Computed mutations in a nanobody against a Terriglobia toxin-binding domain protein

The target is an antitoxin Xre/MbcA/ParS-like toxin-binding domain-containing protein from Terriglobia; the sequence shown may be one domain of it.

Target sequence: MATTPSNREFETIPPGRFITLSVRAGEVFANHQKALGWLQTPNPSLSGRTPLEATATEEGFQEADEVLTRIEFGVLG

Starting nanobody, numbered sequentially from 1: QVQLQESGGGLVQAGGSLRLSCAASGSITSLDVLGWYRQAPGKQRELVAHSFIYGITKYADSVKGRFTISRDNAKNTVYLQMNSLKPEDTAVYYCNAQKYSSPYNETEYWGQGTQVTVSS

Predicted starting complex, target first:
């Protein structure tokens, strides 16, 4: 249905990147509320996108994952 | 290997409510995406609701405000509360679960389906 591309929109928003980043955030922050907050907050390192929005593309996912790596190893980010 | 079994379907009058249940054979906390899909006769299967990690949920526009997905981890059960039912909600409803070992590698599980019929 051309007027309901919702299944295609859900299929083109790849849950794997979304899920992988979300799980890693939970591990890095060791606090689910802090992880969710980070995932939903616009981030200057992501050109103002939230980390969840960044997962819409492979490049954005890699950028968001790199931000988590910097946080995990104590680099000011 | 996860097995999913739906229940709670049936015949209900328009404006009524039903709660669907999906019992899992393993812990649902180990699954990354839990959801409900539906398929009406002659139509393609469509997403109804997803439940993700950290309480993130998504709903099809046609059910927003009327349907609520929820979980009971102690009972390994996923629910779909369906309120203000309309005849166009008539369909077989399927429970779905997904597990990701990487962003690109998923295992998907489906239930057998439960019939919901909404009469006017």
């Amino acid at each position: 249905m051309a007027t309901t591309p919702s299944n295609r929109e859900f299929e083109t928003i790849p849950p794997g990147r979304f899920i992988t980043l979300s799980v890693r955030a939970g591990e890095v922050f060791a606090n689910h509320q802090k992880a969710l907050g980070w995932l939903q907050t616009p981030n200057p390192s992501l050109s103002g996108r939230t980390p969840l929005e960044a997962t819409a593309t492979e490049e954005g996912f890699q950028e968001a994952d790199e931000v988590l790596t910097r946080i995990e190893f104590g680099v000011l980010g | 290997q996860v097995q999913l079994q739906e229940s709670g379907g049936g015949l209900v009058q328009a404006g009524g409510s039903l709660r669907l249940s999906c019992a899992a054979s393993g812990s649902i906390t180990s699954l990354d995406v839990l959801g409900w899909y539906r398929q009406a006769p002659g139509k393609q299967r469509e997403l109804v609701a997803h439940s993700f990690i950290y309480g993130i949920t998504k709903y099809a526009d046609s059910v927003k405000g009327r349907f609520t997905i929820s979980r009971d981890n102690a009972k390994n059960t996923v629910y779909l509360q369906m309120n203000s039912l309309k005849p166009e909600d008539t369909a077989v409803y399927y429970c779905n679960a997904q597990k990701y070992s990487s962003p690109y590698n998923e295992t998907e599980y489906w239930g057998q389906g439960t019939q919901v019929t909404v009469s006017s």

Both the structures and the effects on binding described here are computed, so treat them as a prediction model's reasonable guesses, not as measurements.

Trial 1. Two mutations went into the starting nanobody: Leu31 to Arg in CDR1 and Lys58 to Ser in CDR2. Leu31 had no lasting contact with the target, while Lys58 lay against the target's Phe10. The Leu31 to Arg, Lys58 to Ser variant's affinity for the target is estimated to be higher than that of the starting design, so it became the template. In the new model the binding pose moved. Arg31 rested against the target's Val23, and Ser58 came only lightly near Thr12 and Ile13. The binder's Asp32 and Ile53 gave up contacts with Ile19 and Val23 respectively. The long Arg side chain may reach a surface that Leu31 did not, but the two mutations came together and can't be credited separately.

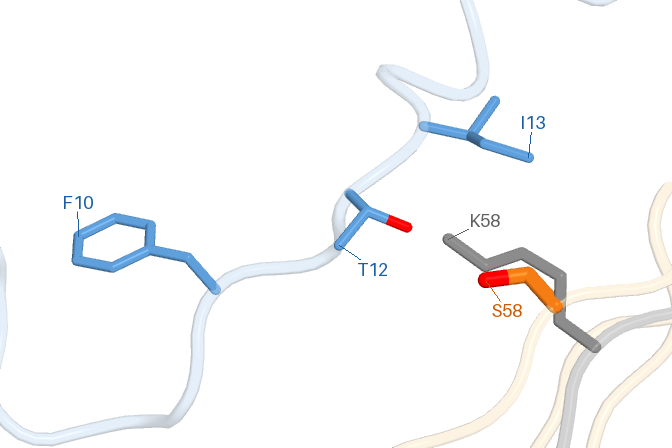
Close-up of Lys58 to Ser near the target's Phe10, Thr12 and Ile13, with the old side chain in gray, the new one in orange and the target residues in blue. Here and below, any dashes link polar atoms that lie close in one sampled model; the text follows the consensus of the predictions, so the two can differ.

Trial 2. Next came Arg31 to Met in CDR1 with His50 to Lys in CDR2. In the template, Arg31 lay against the target's Val23, and His50 made slight contact with Pro15. Arg31 to Met with His50 to Lys is worth a look, because it is predicted to impair binding to the target, and the template stayed as it was. Neither Met31 nor Lys50 held a lasting contact in the model. Met is long but uncharged, so the loss of Arg's positive charge may matter, though the change at His50 could be just as responsible.

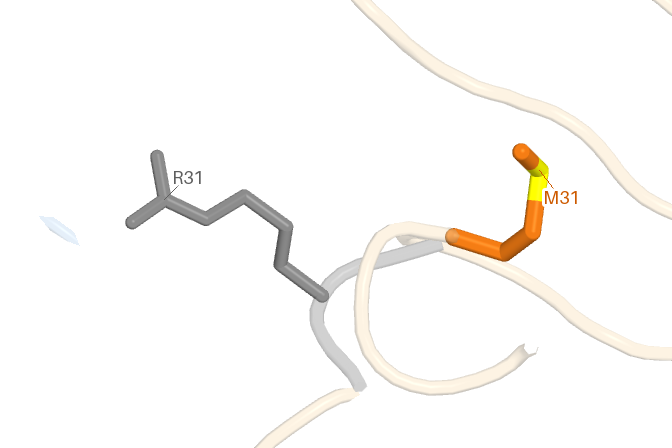
Close-up of Arg31 to Met, with the old binder laid onto the new pose and no target residue close enough to be drawn.

Trial 3. This was a single mutation in CDR3, Tyr100 to Thr. Tyr100 sat against the target's Pro15 and Gly16. Entry — Tyr100 to Thr, binder against the target: a predicted regression from the template, which was kept. Thr100 still met Gly16 but no longer Pro15. The pose shifted, and the binder's Glu106 moved against Pro15 instead. The likely reason is size and aromaticity: Thr is small and has no ring to cover the proline.

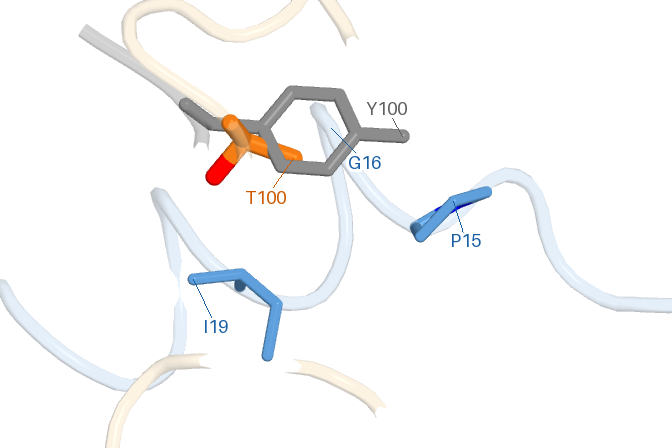
Close-up of Tyr100 to Thr, with the target's Pro15, Gly16 and Ile19 drawn.

Trial 4. Two neighbors in CDR3 changed together, Pro103 to Arg and Tyr104 to Trp. Pro103 nestled against the target's Arg17, Thr20 and Phe61, while Tyr104 both hydrogen-bonded to Glu58 and lay against it. The Pro103 to Arg, Tyr104 to Trp variant's affinity for the target is estimated to be far lower than that of the template, which was retained. The model could not place either new side chain reliably, so there are no new contacts to read. One plausible problem is that Arg103 brings a large, positively charged group close to the target's own Arg17, but the pair doesn't show which mutation did the damage.

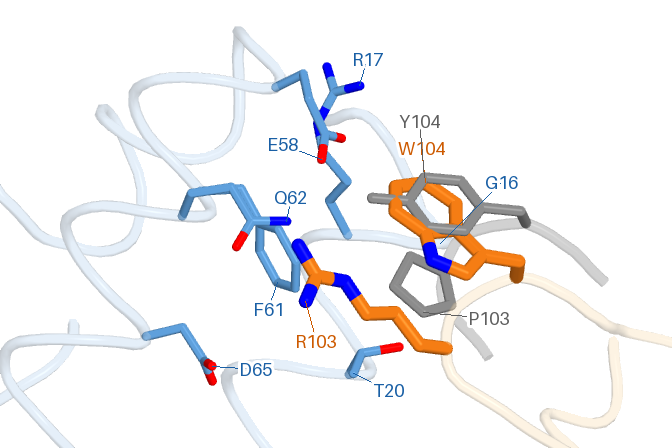
Close-up of Pro103 to Arg and Tyr104 to Trp, with the variant laid onto the earlier design's pose and the target's Arg17, Thr20, Glu58 and Phe61 among the residues drawn.

Trial 5. Here Pro103 to Tyr was made alone. As before, the template's Pro103 touched the target's Arg17, Thr20 and Phe61. Pro103 to Tyr is worth a look, because on its own it is predicted to impair binding to the target severely; the template was unchanged. Tyr103 had no dependable position in the model. Tyr is much larger than Pro, so it may simply not fit the space that Pro103 fills.

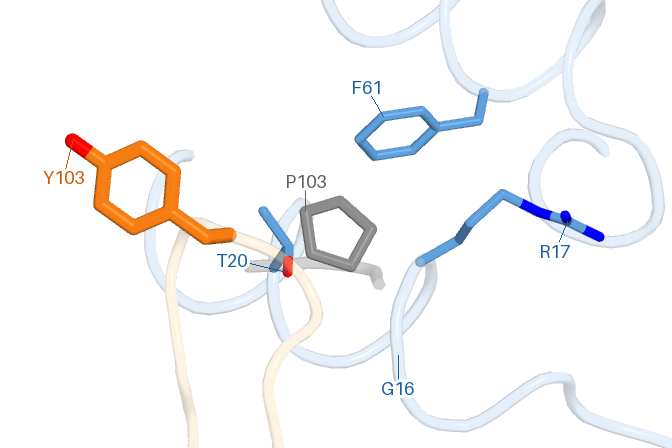
Close-up of Pro103 to Tyr, with the variant laid onto the earlier design's pose and the target's Gly16, Arg17, Thr20 and Phe61 drawn.

Trial 6. Pro103 to Tyr was tried again, this time with His50 to Tyr in CDR2. His50 made only slight contact with the target's Pro15, and Pro103 had the same three neighbors as before. Entry — His50 to Tyr with Pro103 to Tyr, binder against the target: a predicted regression from the template, though a less severe one than for Pro103 to Tyr alone. The template carried on. Neither new tyrosine was placed with confidence, so the contacts don't explain why the drop was smaller. The bulk of Tyr103 remains a reasonable suspect for the loss.

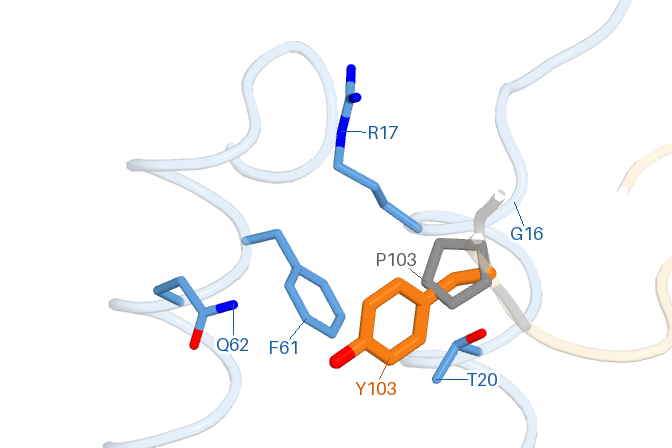
Close-up of Pro103 to Tyr in the double variant, with the target's Gly16, Arg17, Thr20, Phe61 and Gln62 drawn.

Trial 7. In CDR2, Ile56 was changed to Gln. Ile56 lay among the target's Phe18, Leu36 and Leu52, all nonpolar. The Ile56 to Gln variant's affinity for the target is estimated to be far lower than that of the template, which stayed in place. Gln56 could not be positioned reliably. Polarity is the probable cause: Gln carries an amide that gains little from greasy surroundings, whereas Ile suits them.

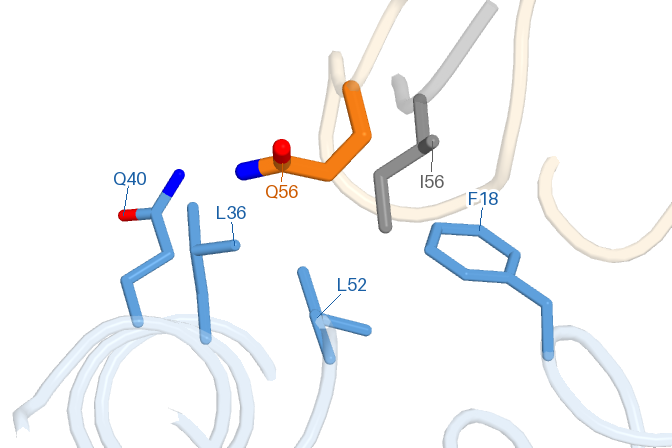
Close-up of Ile56 to Gln, with the target's Phe18, Leu36, Gln40 and Leu52 drawn.

Trial 8. Also in CDR2, Tyr54 was changed to Asp. The Tyr54 side chain hydrogen-bonded to the backbone of the target's Ser22 and lay against Ser22, His32, Leu36 and Leu39. Tyr54 to Asp is worth a look, because it is predicted to impair binding to the target badly. The template was not replaced. The model gave no trustworthy placement for Asp54. Asp is small, charged and has no ring, so it probably can't cover the two leucines as Tyr does.

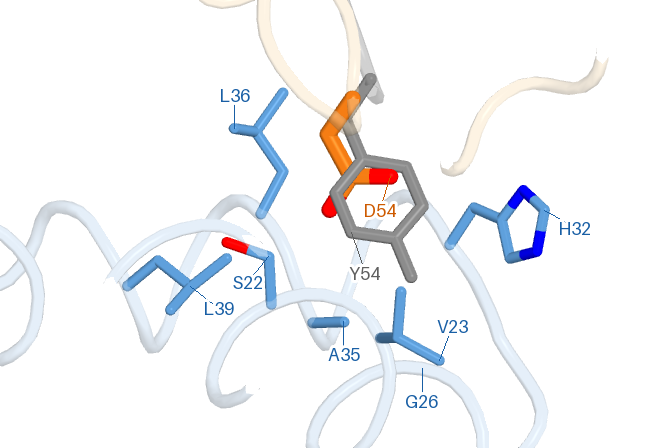
Close-up of Tyr54 to Asp, with the variant laid onto the earlier design's pose and the target's Ser22, His32, Leu36 and Leu39 among the residues drawn.

Trial 9. Back at CDR3 position 100, Tyr100 was changed to Trp. Tyr100 met the target's Pro15 and Gly16. Entry — Tyr100 to Trp, binder against the target: a predicted improvement on the template, so Trp100 was carried forward. Trp100 kept both contacts and added Ile19, while the binder's Tyr54 also came against Ala35. The larger aromatic surface of Trp is the likely reason, since it can cover more of this mostly nonpolar patch.

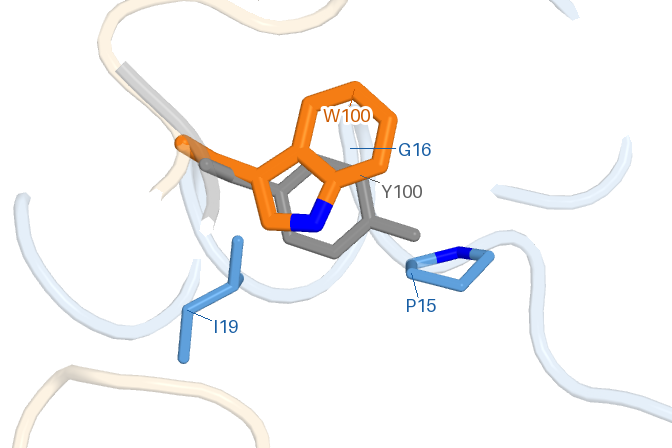
Close-up of Tyr100 to Trp, with the target's Pro15, Gly16 and Ile19 drawn.

Trial 10. Thr57 to Asn in CDR2 was combined with Glu108 to Gln in CDR3. Thr57 was only marginally in touch with the target's Asn7 and Ile13, and Glu108 had no lasting contact. The Thr57 to Asn, Glu108 to Gln variant's affinity for the target is estimated to be higher than that of the template, and both mutations were carried forward. Neither Asn57 nor Gln108 made a lasting contact, so the contacts don't explain the gain. Nor can it be assigned to one of the two.

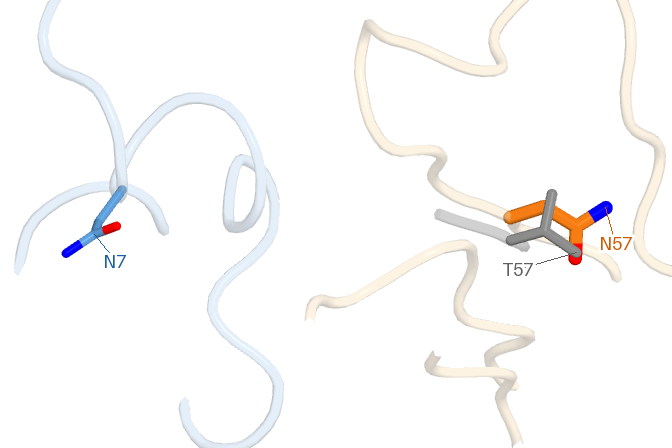
Close-up of Thr57 to Asn, with the target's Asn7 drawn.

Trial 11. The Ser58 introduced in the first trial was changed to Glu. Ser58 now lay against the target's Ile13. Ser58 to Glu is worth a look, because it is predicted to leave binding to the target about where it was; the template was kept. Glu58 of the binder touched Thr12 and Ile13, and its side chain hydrogen-bonded to the backbone of Ile13. Elsewhere, the binder's Phe52 gained contact with Ile19 while Ile53 and Trp100 lost theirs. The new polar contact may have been offset by those losses.

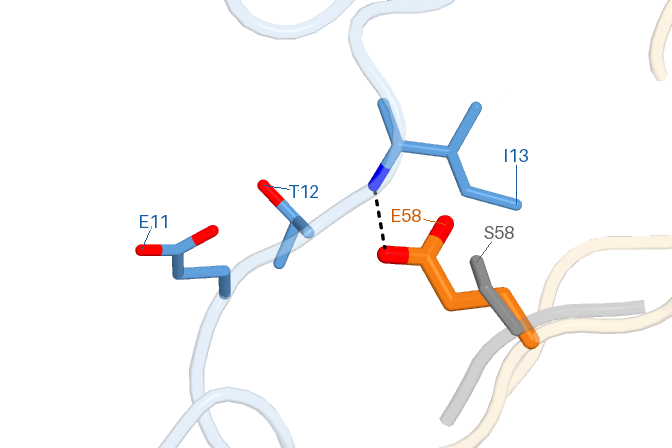
Close-up of Ser58 to Glu, with the target's Glu11, Thr12 and Ile13 drawn.

Trial 12. Arg31 to Ile was paired with Trp100 to Phe. Arg31 rested against the target's Val23, and Trp100 against Pro15, Gly16 and Ile19. Entry — Arg31 to Ile with Trp100 to Phe, binder against the target: a large predicted regression from the template, which remained. Ile31 had no lasting contact. Phe100 kept Pro15 and Gly16 but not Ile19, even though Asp32 and Phe52 of the binder moved onto Ile19 and Ile53 onto Ser22. Phe has a smaller aromatic surface than Trp, and Ile lacks Arg's charge and length; either change could contribute.

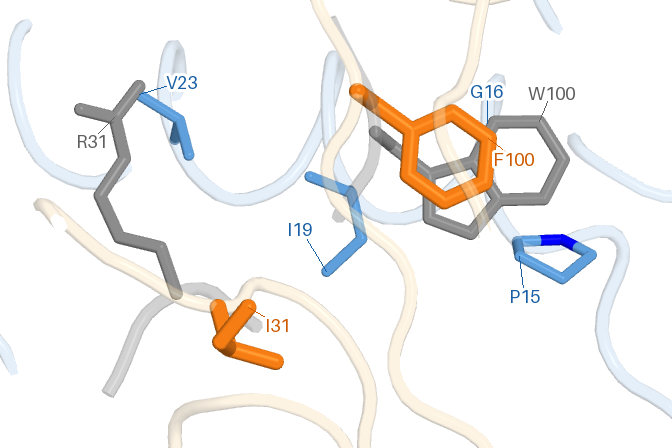
Close-up of Trp100 to Phe and Arg31 to Ile, with the target's Pro15, Gly16, Ile19 and Val23 drawn.

Trial 13. Pro103 and Tyr104 were both changed to Ser. Pro103 was in contact with the target's Arg17, Thr20 and Phe61, and Tyr104 with Glu58, including a hydrogen bond. The Pro103 to Ser, Tyr104 to Ser variant's affinity for the target is estimated to be far lower than that of the template, which held its place. Neither serine had a reliable modelled position. Ser is small and polar, so the pair probably gives up much of the nonpolar and aromatic surface found here, without showing which loss counts more.

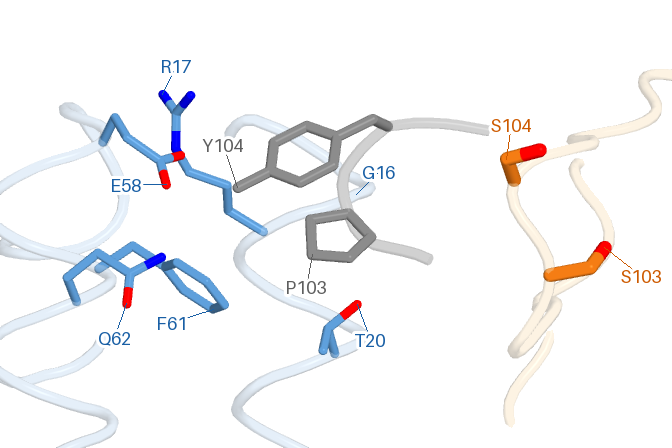
Close-up of Pro103 to Ser and Tyr104 to Ser, with the variant laid onto the earlier design's pose and the target's Arg17, Thr20, Glu58 and Phe61 among the residues drawn.

Trial 14. The same two positions were changed again, Pro103 to Leu and Tyr104 to Ala. The contacts at stake were the same: Arg17, Thr20 and Phe61 of the target for Pro103, and Glu58 for Tyr104. Pro103 to Leu with Tyr104 to Ala is worth a look, because it is predicted to impair binding to the target heavily, leaving the template as it was. The model was unsure where both new residues sit. Ala104 has neither a ring nor a polar group to offer Glu58, which may be part of the loss, but Leu103 could share the blame.

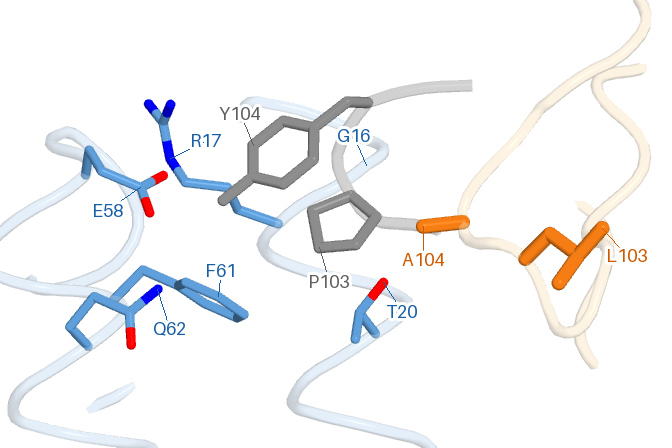
Close-up of Pro103 to Leu and Tyr104 to Ala, with the variant laid onto the earlier design's pose and the target's Arg17, Thr20, Glu58 and Phe61 among the residues drawn.

Trial 15. Arg31 to Tyr in CDR1 was combined with Ser102 to Tyr in CDR3. Arg31 lay against the target's Val23, and Ser102 grazed Gly16 and Thr20. Entry — Arg31 to Tyr with Ser102 to Tyr, binder against the target: a large predicted regression from the template, which was retained. Neither tyrosine could be placed with confidence. Tyr is far bulkier than Ser, so crowding at position 102 is possible, but the loss of Arg31 is mixed in with it.

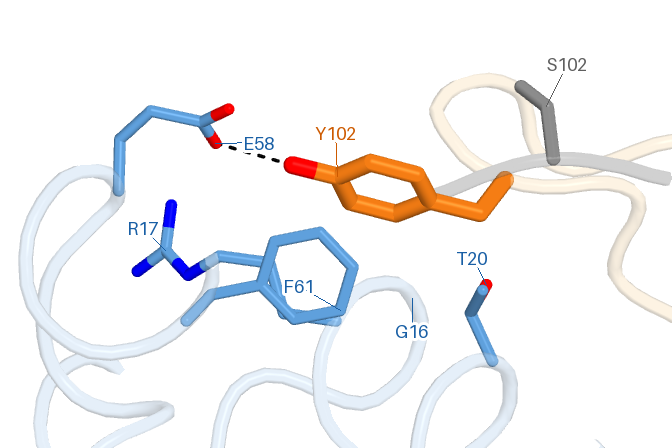
Close-up of Ser102 to Tyr, with the target's Gly16, Arg17, Thr20, Glu58 and Phe61 drawn.

Trial 16. Two CDR3 mutations were made, Ser102 to Arg and Tyr104 to Phe. Ser102 had only light contact with the target's Gly16 and Thr20, while Tyr104 hydrogen-bonded to Glu58 and lay against it. The Ser102 to Arg, Tyr104 to Phe variant's affinity for the target is estimated to be lower than that of the template, which went unchanged. Arg102 formed a salt bridge with the target's Glu27, but the pose shifted. Phe104 moved to Gly16 and Ile19, Trp100 swapped Pro15 and Gly16 for Thr20, and Pro103 lost Arg17. His50 and Ile56 picked up Pro15 and Leu52. Phe lacks Tyr's hydroxyl, so its side chain can't make the hydrogen bond to Glu58, and the new salt bridge apparently didn't compensate for the losses.

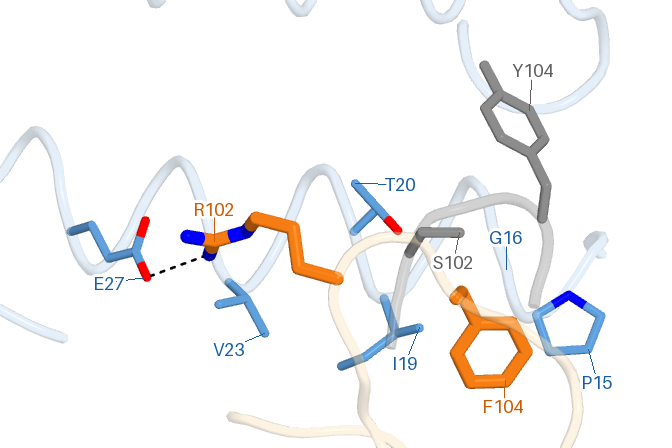
Close-up of Tyr104 to Phe and Ser102 to Arg, with the old binder laid onto the new pose and the target's Pro15, Gly16, Ile19 and Glu27 among the residues drawn.

Trial 17. Trp100 to Phe returned, now with Thr107 to Asp, also in CDR3. Trp100 covered the target's Pro15, Gly16 and Ile19, and Thr107 had no lasting contact. Trp100 to Phe with Thr107 to Asp is worth a look, because it is predicted to impair binding to the target, so the template stood. Phe100 kept all three neighbors, and Asp107 touched nothing for long. The binder's His50 and Phe52 gained Pro15 and Ile19, and Tyr54 gained a hydrogen bond to the backbone of Gly26. The listed contacts therefore don't explain the drop; Phe's smaller aromatic surface may contribute.

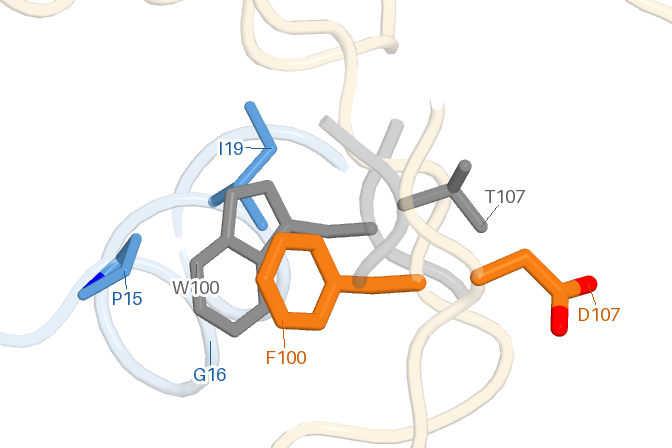
Close-up of Trp100 to Phe and Thr107 to Asp, with the target's Pro15, Gly16 and Ile19 drawn.

The best design overall was the template from Trial 10, which carries Leu31 to Arg, Thr57 to Asn, Lys58 to Ser, Tyr100 to Trp and Glu108 to Gln. It is predicted to bind far better than the starting nanobody, with moderate confidence in its modelled interface.

Final nanobody: QVQLQESGGGLVQAGGSLRLSCAASGSITSRDVLGWYRQAPGKQRELVAHSFIYGINSYADSVKGRFTISRDNAKNTVYLQMNSLKPEDTAVYYCNAQKWSSPYNETQYWGQGTQVTVSS

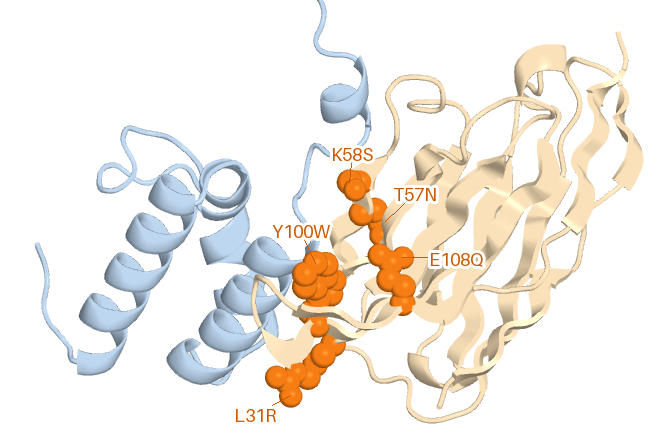
The whole final complex, with the target in pale blue, the binder in pale orange and the side chains that differ from the start shown as orange spheres.

What does this target want from a binder? The predictions favor a mostly nonpolar and aromatic surface, with a few well-placed polar groups. In CDR2, keep Tyr54, whose ring covers the target's His32, Ala35, Leu36 and Leu39 and whose side chain hydrogen-bonds to the Ser22 backbone. Keep a nonpolar residue such as Ile56 against Phe18 and Leu36. Small charged or polar replacements at these two positions, Asp and Gln, were predicted to be very costly.

In CDR3, position 100 favors a large aromatic over Pro15, Gly16 and Ile19. Trp was predicted to beat Tyr, and Tyr to beat Thr; Phe fell short both times, though always alongside another mutation. Position 103 favors Pro beside Arg17, Thr20 and Phe61. Tyr failed there alone, and Arg, Ser and Leu failed in pairs. Tyr104 looks worth keeping for its contact and hydrogen bond with Glu58, but it was never changed by itself, so that advice is less certain.

Arg31, next to Val23, is a reasonable choice, since every variant that replaced it was predicted to be worse, but each also carried a second change. Position 58 is more forgiving: Ser and Glu came out about equal. Be wary of large residues at position 102, where Tyr and Arg both appeared in losing pairs. The binder's Val33, Leu47, Phe52 and Ile53 also supply nonpolar contacts in the final model, but none was mutated, so their importance remains untested.